Target, DUF3304 domain-containing protein from Pseudoduganella: MMAHCLSACAIAESAQLNTYNASIGIVNHTNRYIYATRVGSDAGGHAARYSAGIANMCCVTLPLQWHSGLSLMVQWDMPEGTRHIWKKKEVIVEKYGKPGSVYLHFFPNDEVRIVVTDWVGGSLKHPIQPPDEPSN
Starting binder, an 80-residue minibinder: MKEFFRKVREFKKEVLKTSKDLMEEAGISEKEFKKFFKDQLKDFLEEAPDIPPRLRAQVFQEAFGFKFGILVEKRLAARQ

All the structures and rankings described here are a model's predictions; nothing has been tested at the bench.

The site on the target is made mostly of loops. One stretch runs from Asn31 to Ile54 and includes Tyr33, His46, Ala48 and Arg49, with Tyr35 in a strand. Pro79 to Gly81 form a second patch, and Gly121 to Glu133 a third. The binder meets them with helix 2 (Asp43 to Asp50), a short loop (Ile51, Pro52) and helix 3 (Val59 to Glu73). Each step below edits the baseline, the best design so far.

## Step 1: Glu47Ala, Glu62Arg

Binder Glu47, on helix 2, lies against target Tyr33, Ala48 and Arg49 and hydrogen-bonds to the Arg49 backbone. Glu62, on helix 3, hydrogen-bonds to target His46. The edits shorten the first side chain and reverse the charge of the second.

The variant is far inferior by the score, so the baseline stays. The model finds no reliable placement for it. Arg62 may be unable to replace the acid's bond to His46, but the two edits are not separated.

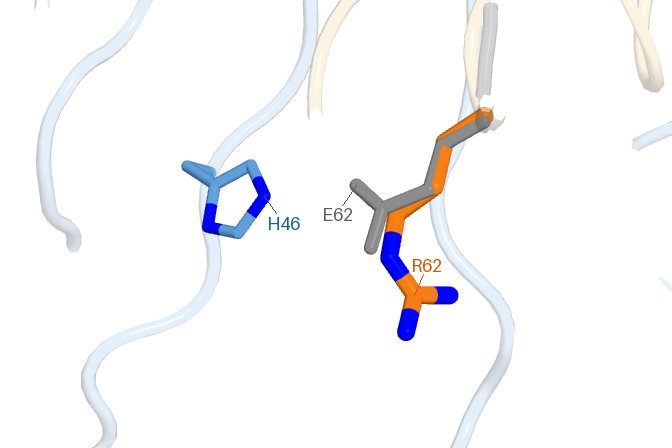
Close-up of Glu62Arg, old side chain gray and new one orange, laid onto the earlier pose beside target His46 in blue. Each close-up shows one of several predicted models, with close polar atoms joined by dashes; the discussion ignores those that don't recur across predictions.

## Step 2: Glu47Ile, Arg54Phe

Glu47 is edited again, now to a branched, greasy residue. Arg54, at the start of helix 3, only grazes target Tyr35, and it becomes an aromatic ring.

Computed binding goes down sharply, and the baseline is kept. No dependable pose emerges. Ile47 cannot form the old hydrogen bond and Phe54 gives up a charge, yet the result doesn't say which loss matters.

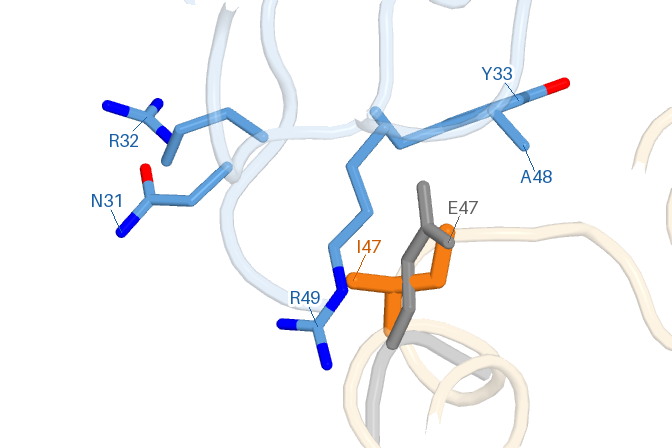
Close-up of Glu47Ile, laid onto the earlier pose, with target Asn31, Arg32, Tyr33, Ala48 and Arg49.

## Step 3: Asp50Asn, Pro52Val, Phe66His

Asp50, near the end of helix 2, touches target Pro79 and hydrogen-bonds to the Gly81 backbone. Pro52 rests on target Tyr35. Phe66, in the middle of helix 3, covers target Ser51, Ala52, Gly121, Gly122 and Pro131.

By the score this trio is much inferior, and none of it is carried forward. The interface is left undefined. Histidine is smaller and more polar than phenylalanine, which may suit this patch poorly, though any of the three could contribute.

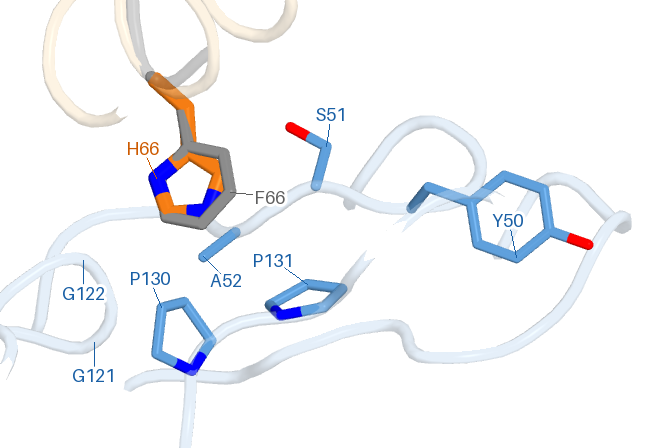
Close-up of Phe66His, laid onto the earlier pose, with target Tyr50, Ser51, Ala52, Gly121, Gly122, Pro130 and Pro131.

## Step 4: Val15Ile, Asp43Asn, Asp50Gly

Val15 has no steady contact with the target. Asp43 makes a salt bridge and a backbone hydrogen bond to target Arg49, but its negative charge also sits near target Glu133. Asp50 still holds Pro79 and Gly81.

The variant is inferior by the score, though not drastically, and the baseline stands. Asn43 keeps its backbone bond and adds side-chain hydrogen bonds to Arg49 and Glu133. Gly50 merely brushes Tyr33, and binder Lys67 no longer touches target Tyr50. Glycine has no side chain to reach Pro79 or Gly81, a likely part of the cost.

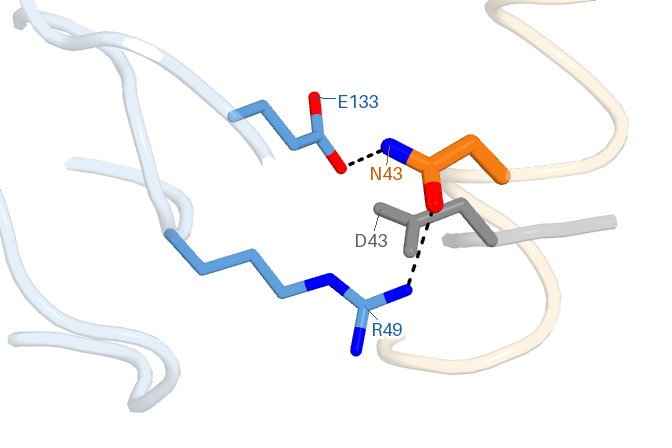
Close-up of Asp43Asn with target Arg49 and Glu133.

## Step 5: Lys67Met, Ile70Phe

Both residues are on helix 3. Lys67 hydrogen-bonds to the backbone of target Arg49 and lies along Tyr50; Ile70 nestles against target Gly122 and Pro130.

Computed binding goes down by a large margin, and the edits are dropped. The model cannot place the binder with confidence. Methionine lacks lysine's charged, hydrogen-bonding end, while Phe70 is bulkier than isoleucine; either might be to blame.

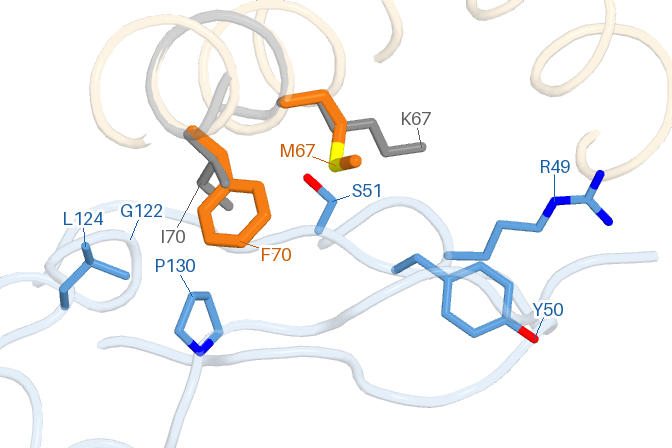
Close-up of Lys67Met and Ile70Phe, laid onto the earlier pose, with target Arg49, Tyr50, Ser51, Gly122, Leu124 and Pro130.

## Step 6: Asp43Arg, Ile51Val, Lys67Val

Asp43 pairs with target Arg49, Ile51 in the loop rests on target Tyr33, and Lys67 holds the Arg49 backbone.

This design is far inferior by the score, leaving the baseline unchanged. Its contacts cannot be read, as no trustworthy pose forms. Arg43 would bring positive charge toward Arg49, so repulsion is a plausible factor among three edits.

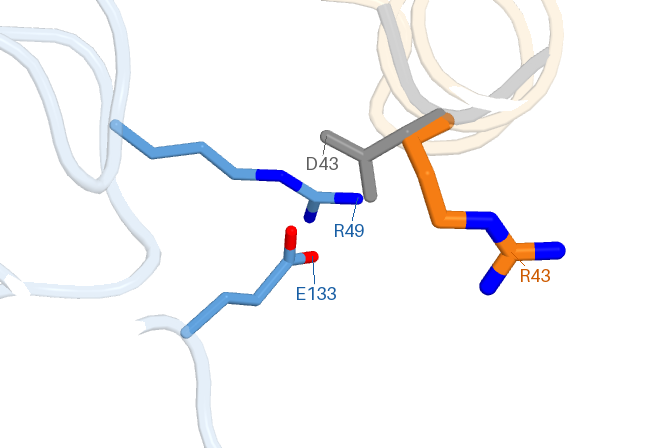
Close-up of Asp43Arg, laid onto the earlier pose, with target Arg49 and Glu133.

## Step 7: Glu46Asp, Val59Leu, Glu73Ile

Glu46 forms a salt bridge with target Arg49. Val59 sits against target Tyr33 and Ala48. Glu73, far along helix 3, touches target Leu124 and hydrogen-bonds to its backbone.

Again computed binding goes down heavily, and the baseline survives. The new contacts remain unresolved. Ile73 cannot make the side-chain hydrogen bond to Leu124, one possible reason, but the edits were not tried singly.

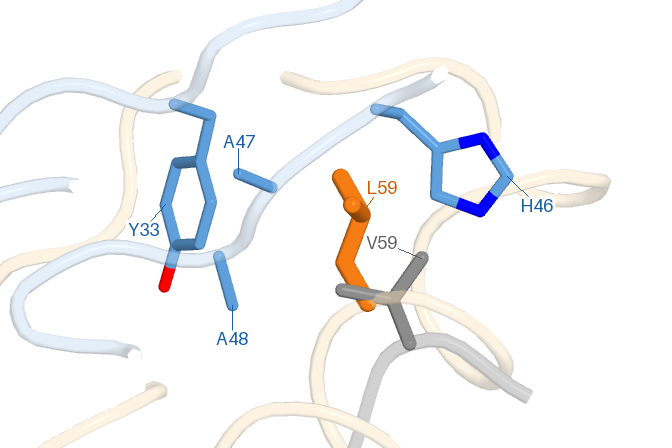
Close-up of Val59Leu with target Tyr33, His46, Ala47 and Ala48.

## Step 8: Glu47Val, Ile51Phe, Leu55Val

These edits fall around target Tyr33. Glu47 and Ile51 both lie against it, and Leu55 skims Tyr33 and Tyr35.

The result is greatly inferior by the score and is not kept. The model offers no firm pose. Changing the size of three neighboring side chains may upset their fit around the tyrosines, but nothing here singles one out.

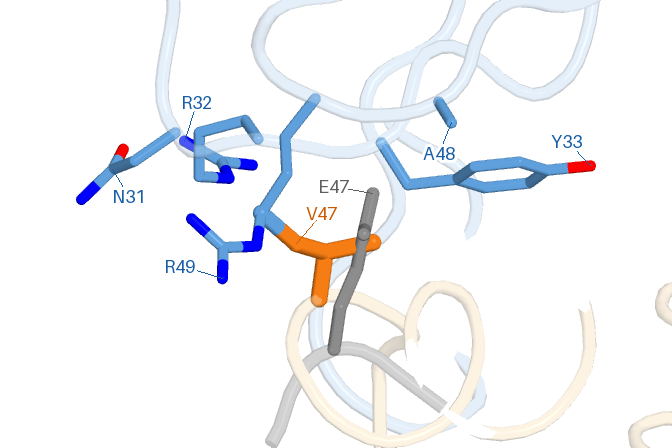
Close-up of Glu47Val with target Asn31, Arg32, Tyr33, Ala48 and Arg49.

## Step 9: Glu47Gln, Asp50Val, Phe66Gln

Glu47 becomes its uncharged look-alike. Asp50, the partner of Pro79 and Gly81, turns greasy, and Phe66, which covers the Ser51 to Pro131 patch, turns polar.

Computed binding goes down a great deal; the baseline remains. Once more there is no settled interface to inspect. Val50 cannot hydrogen-bond to Gly81 through its side chain, and Gln66 has no aromatic ring, so both swaps look costly on paper.

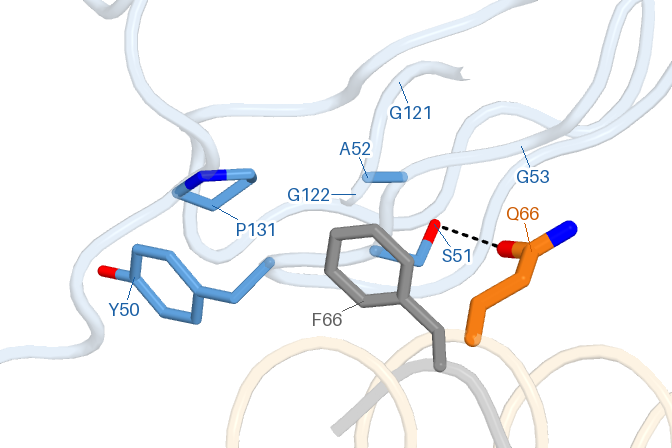
Close-up of Phe66Gln with target Tyr50, Ser51, Ala52, Gly53, Gly121, Gly122 and Pro131.

## Step 10: Phe66Trp, Glu73Asp

Phe66 is exchanged for a larger aromatic, and Glu73, bonded to the backbone of target Leu124, for a shorter acid.

The pair is far inferior by the score and goes no further. The binder takes up a different pose: Trp66 now lies against target Ile54 and Asn56, and Asp73 has no steady partner. Tryptophan's extra bulk may not fit where phenylalanine sat, though Asp73 could also contribute.

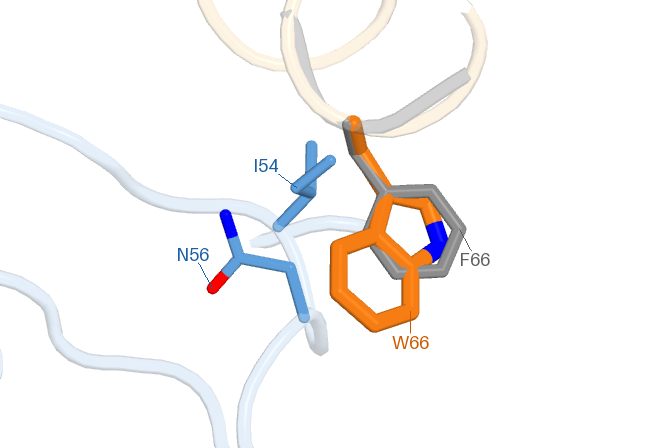
Close-up of Phe66Trp, the old binder laid onto the new pose, with target Ile54 and Asn56.

## Step 11: Asp50Lys, Leu55Tyr, Lys67Met

Asp50 has its charge reversed, Leu55 gains a polar ring near target Tyr33 and Tyr35, and Lys67, which holds the Arg49 backbone and Tyr50, again becomes methionine.

Computed binding goes down steeply, so the baseline is retained. No convincing pose is found. Lys50 cannot accept a hydrogen bond as aspartate can, a possible problem at Gly81, but three edits are entangled.

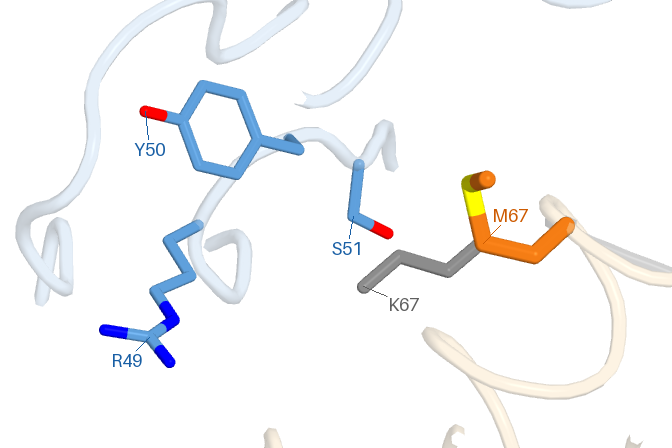
Close-up of Lys67Met, laid onto the earlier pose, with target Arg49, Tyr50 and Ser51.

## Step 12: Asp43Asn, Glu47Ile, Ala63Ser

Asp43 pairs with target Arg49 but sits near Glu133. Glu47 covers Tyr33, Ala48 and Arg49 and bonds to the Arg49 backbone. Ala63, on helix 3, skims target Ala48 and Ser51.

The trio is superior by the score and becomes the new baseline. Asn43 leaves Arg49 and hydrogen-bonds to Glu133 and Asn136. Ile47 keeps all three of its neighbors without the hydrogen bond, and Ser63 gains one to Ser51. Nearby, binder Phe44 reaches Ala48 and Asp50 reaches Glu80. Removing the like charge beside Glu133 probably helps, but the gain belongs to the set.

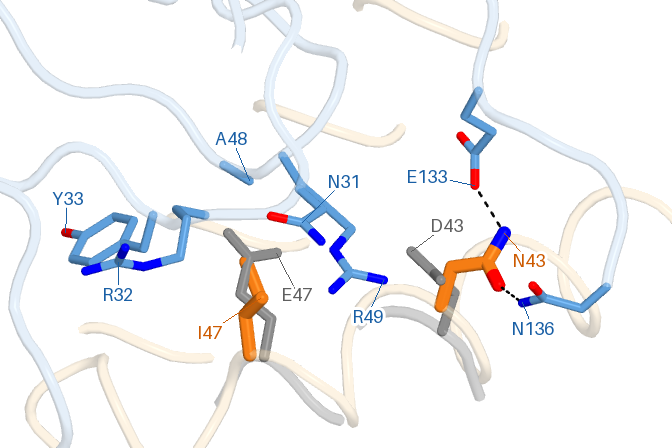
Close-up of Glu47Ile and Asp43Asn with target Asn31, Arg32, Tyr33, Ala48, Arg49, Glu133 and Asn136.

## Step 13: Asp50Glu, Ile70Val

Asp50 now touches target Pro79 and Glu80 and bonds to the Gly81 backbone. Ile70 rests on Gly122 and Pro130. One edit lengthens an acid; the other trims a greasy side chain.

Computed binding goes up, and both edits are carried forward. Glu50 keeps the bond to Gly81, and Val70 keeps both its neighbors. Elsewhere, Val59 trades Tyr33 and Ala48 for His46, Lys67 gains Ser51, and Asn43 no longer rests against Glu133. These mixed shifts don't explain the improvement.

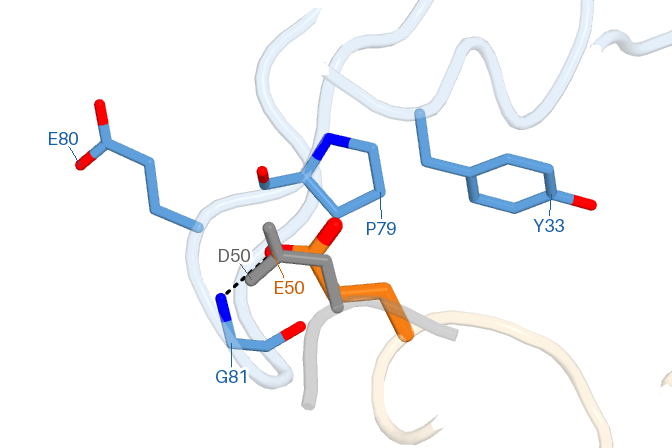
Close-up of Asp50Glu with target Tyr33, Pro79, Glu80 and Gly81.

## Step 14: Glu50Arg, Pro52Glu, Glu62Pro

Glu50 holds Pro79 and Gly81, Pro52 rests on target Tyr35, and Glu62 bonds to His46 while touching Ile54.

The variant is far inferior by the score, and the baseline holds. The model commits to no pose. Proline tends to disrupt a helix, so Pro62 is a reasonable suspect, alongside the charge reversal at 50.

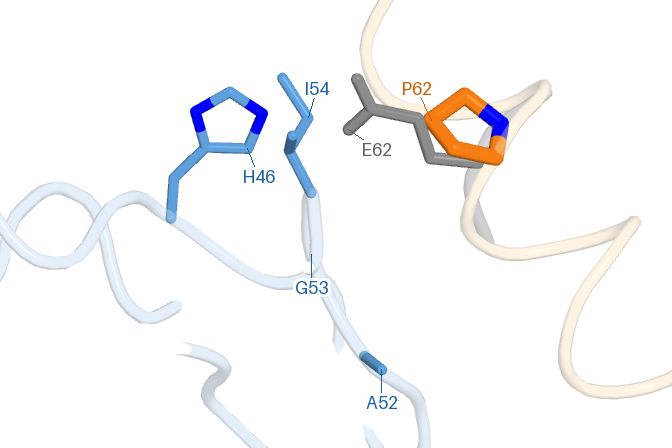
Close-up of Glu62Pro, laid onto the earlier pose, with target His46, Ala52, Gly53 and Ile54.

## Step 15: Glu46Gln, Ala48Leu, Glu50Asp

Glu46 has its salt bridge to target Arg49. The binder's own Ala48 has no steady target contact. Glu50, which bonds to Gly81, returns to the starting residue.

By the score the new design is superior, and it replaces the baseline. Gln46 hydrogen-bonds to Arg49, Leu48 still meets nothing on the target, and Asp50 keeps Gly81 while touching Tyr33, Pro79 and Glu80. Asn43 regains Glu133, Ile47 adds Arg32, and Val59 recovers Tyr33 but loses His46; Lys67 loses Ser51. The broader contacts around Tyr33 may help, but no single edit can claim the gain.

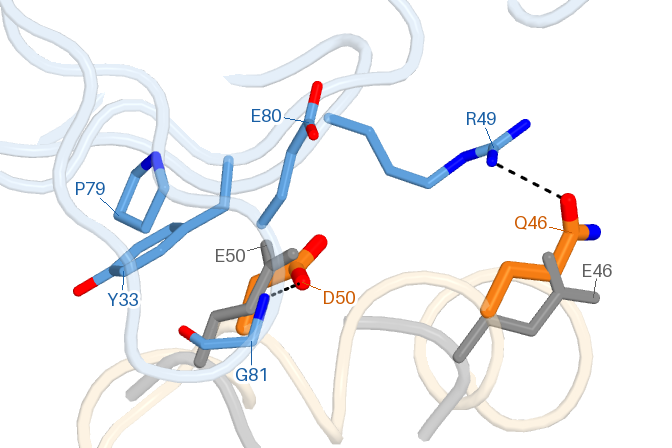
Close-up of Glu50Asp and Glu46Gln with target Tyr33, Arg49, Pro79, Glu80 and Gly81.

## Step 16: Gln46Glu, Ser63Ala, Phe66Tyr

Gln46 bonds to target Arg49, Ser63 to target Ser51, and Phe66 covers Ser51, Ala52, Gly121, Gly122 and Pro131. The first two edits restore starting residues; the third adds a hydroxyl to the ring.

Computed binding goes down strongly, and the edits are discarded. No reliable pose remains. Since Glu46 and Ala63 were tolerated in the starting design, the polar group on Tyr66 is the likelier problem, though not a proven one.

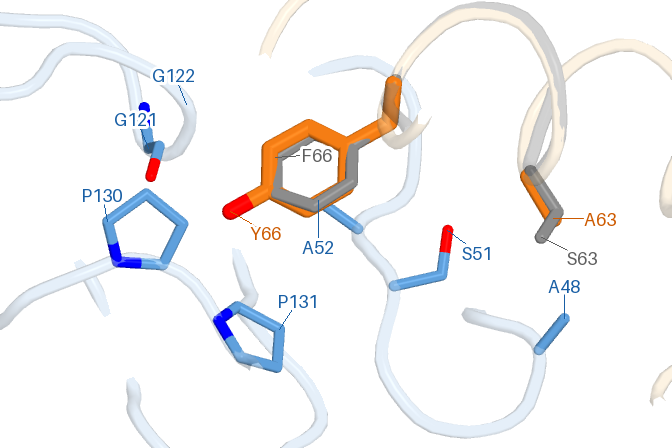
Close-up of Phe66Tyr and Ser63Ala, laid onto the earlier pose, with target Ala48, Ser51, Ala52, Gly121, Gly122, Pro130 and Pro131.

## The final design

The best design is the one from Step 15. It differs from the start by Asp43Asn, Glu46Gln, Glu47Ile, Ala48Leu, Ala63Ser and Ile70Val, and is far superior to it by the score, with a confidently predicted interface.

Final binder: MKEFFRKVREFKKEVLKTSKDLMEEAGISEKEFKKFFKDQLKNFLQILPDIPPRLRAQVFQESFGFKFGVLVEKRLAARQ

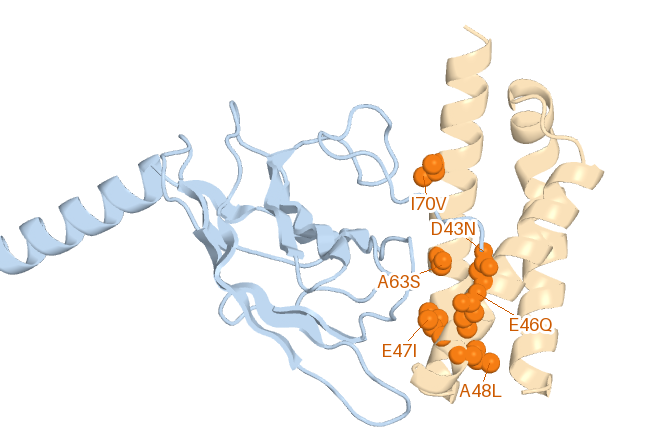
The whole final complex, target pale blue and binder pale orange, with the side chains that differ from the start as orange spheres.

## What this target wants from a binder

The predictions favor a greasy center with polar residues placed around it. At 66, phenylalanine is the residue to keep: histidine, glutamine, tryptophan and tyrosine all appear in much weaker designs, always with other edits. At 70, a compact greasy residue suits Gly122 and Pro130; valine is in a winning set, phenylalanine in a losing one. At 47, isoleucine covers Tyr33, Ala48 and Arg49 in the best design, yet it also appears in a failure, so its neighbors matter.

Position 50 favors an acid that can reach the Gly81 backbone. Aspartate and glutamate both serve, while every design with another residue there does worse. Lysine at 67 is best kept for the Arg49 backbone, and in the final model it also forms a salt bridge with Glu133. Glutamates at 62 and 73 hold His46 and the Leu124 backbone, and no replacement tried at either appears in an improved design.

Near Arg49 and Glu133, asparagine at 43 and glutamine at 46 do well in winning sets, although Asn43 also appears in a weaker design with Gly50. Serine at 63 offers Ser51 a hydrogen bond. The things to avoid are positive charge at 43 or 50, proline within helix 3, and changes to Pro52 or Ile51 without good reason. Most of these edits were tested in company, so each lesson is a lead to test singly.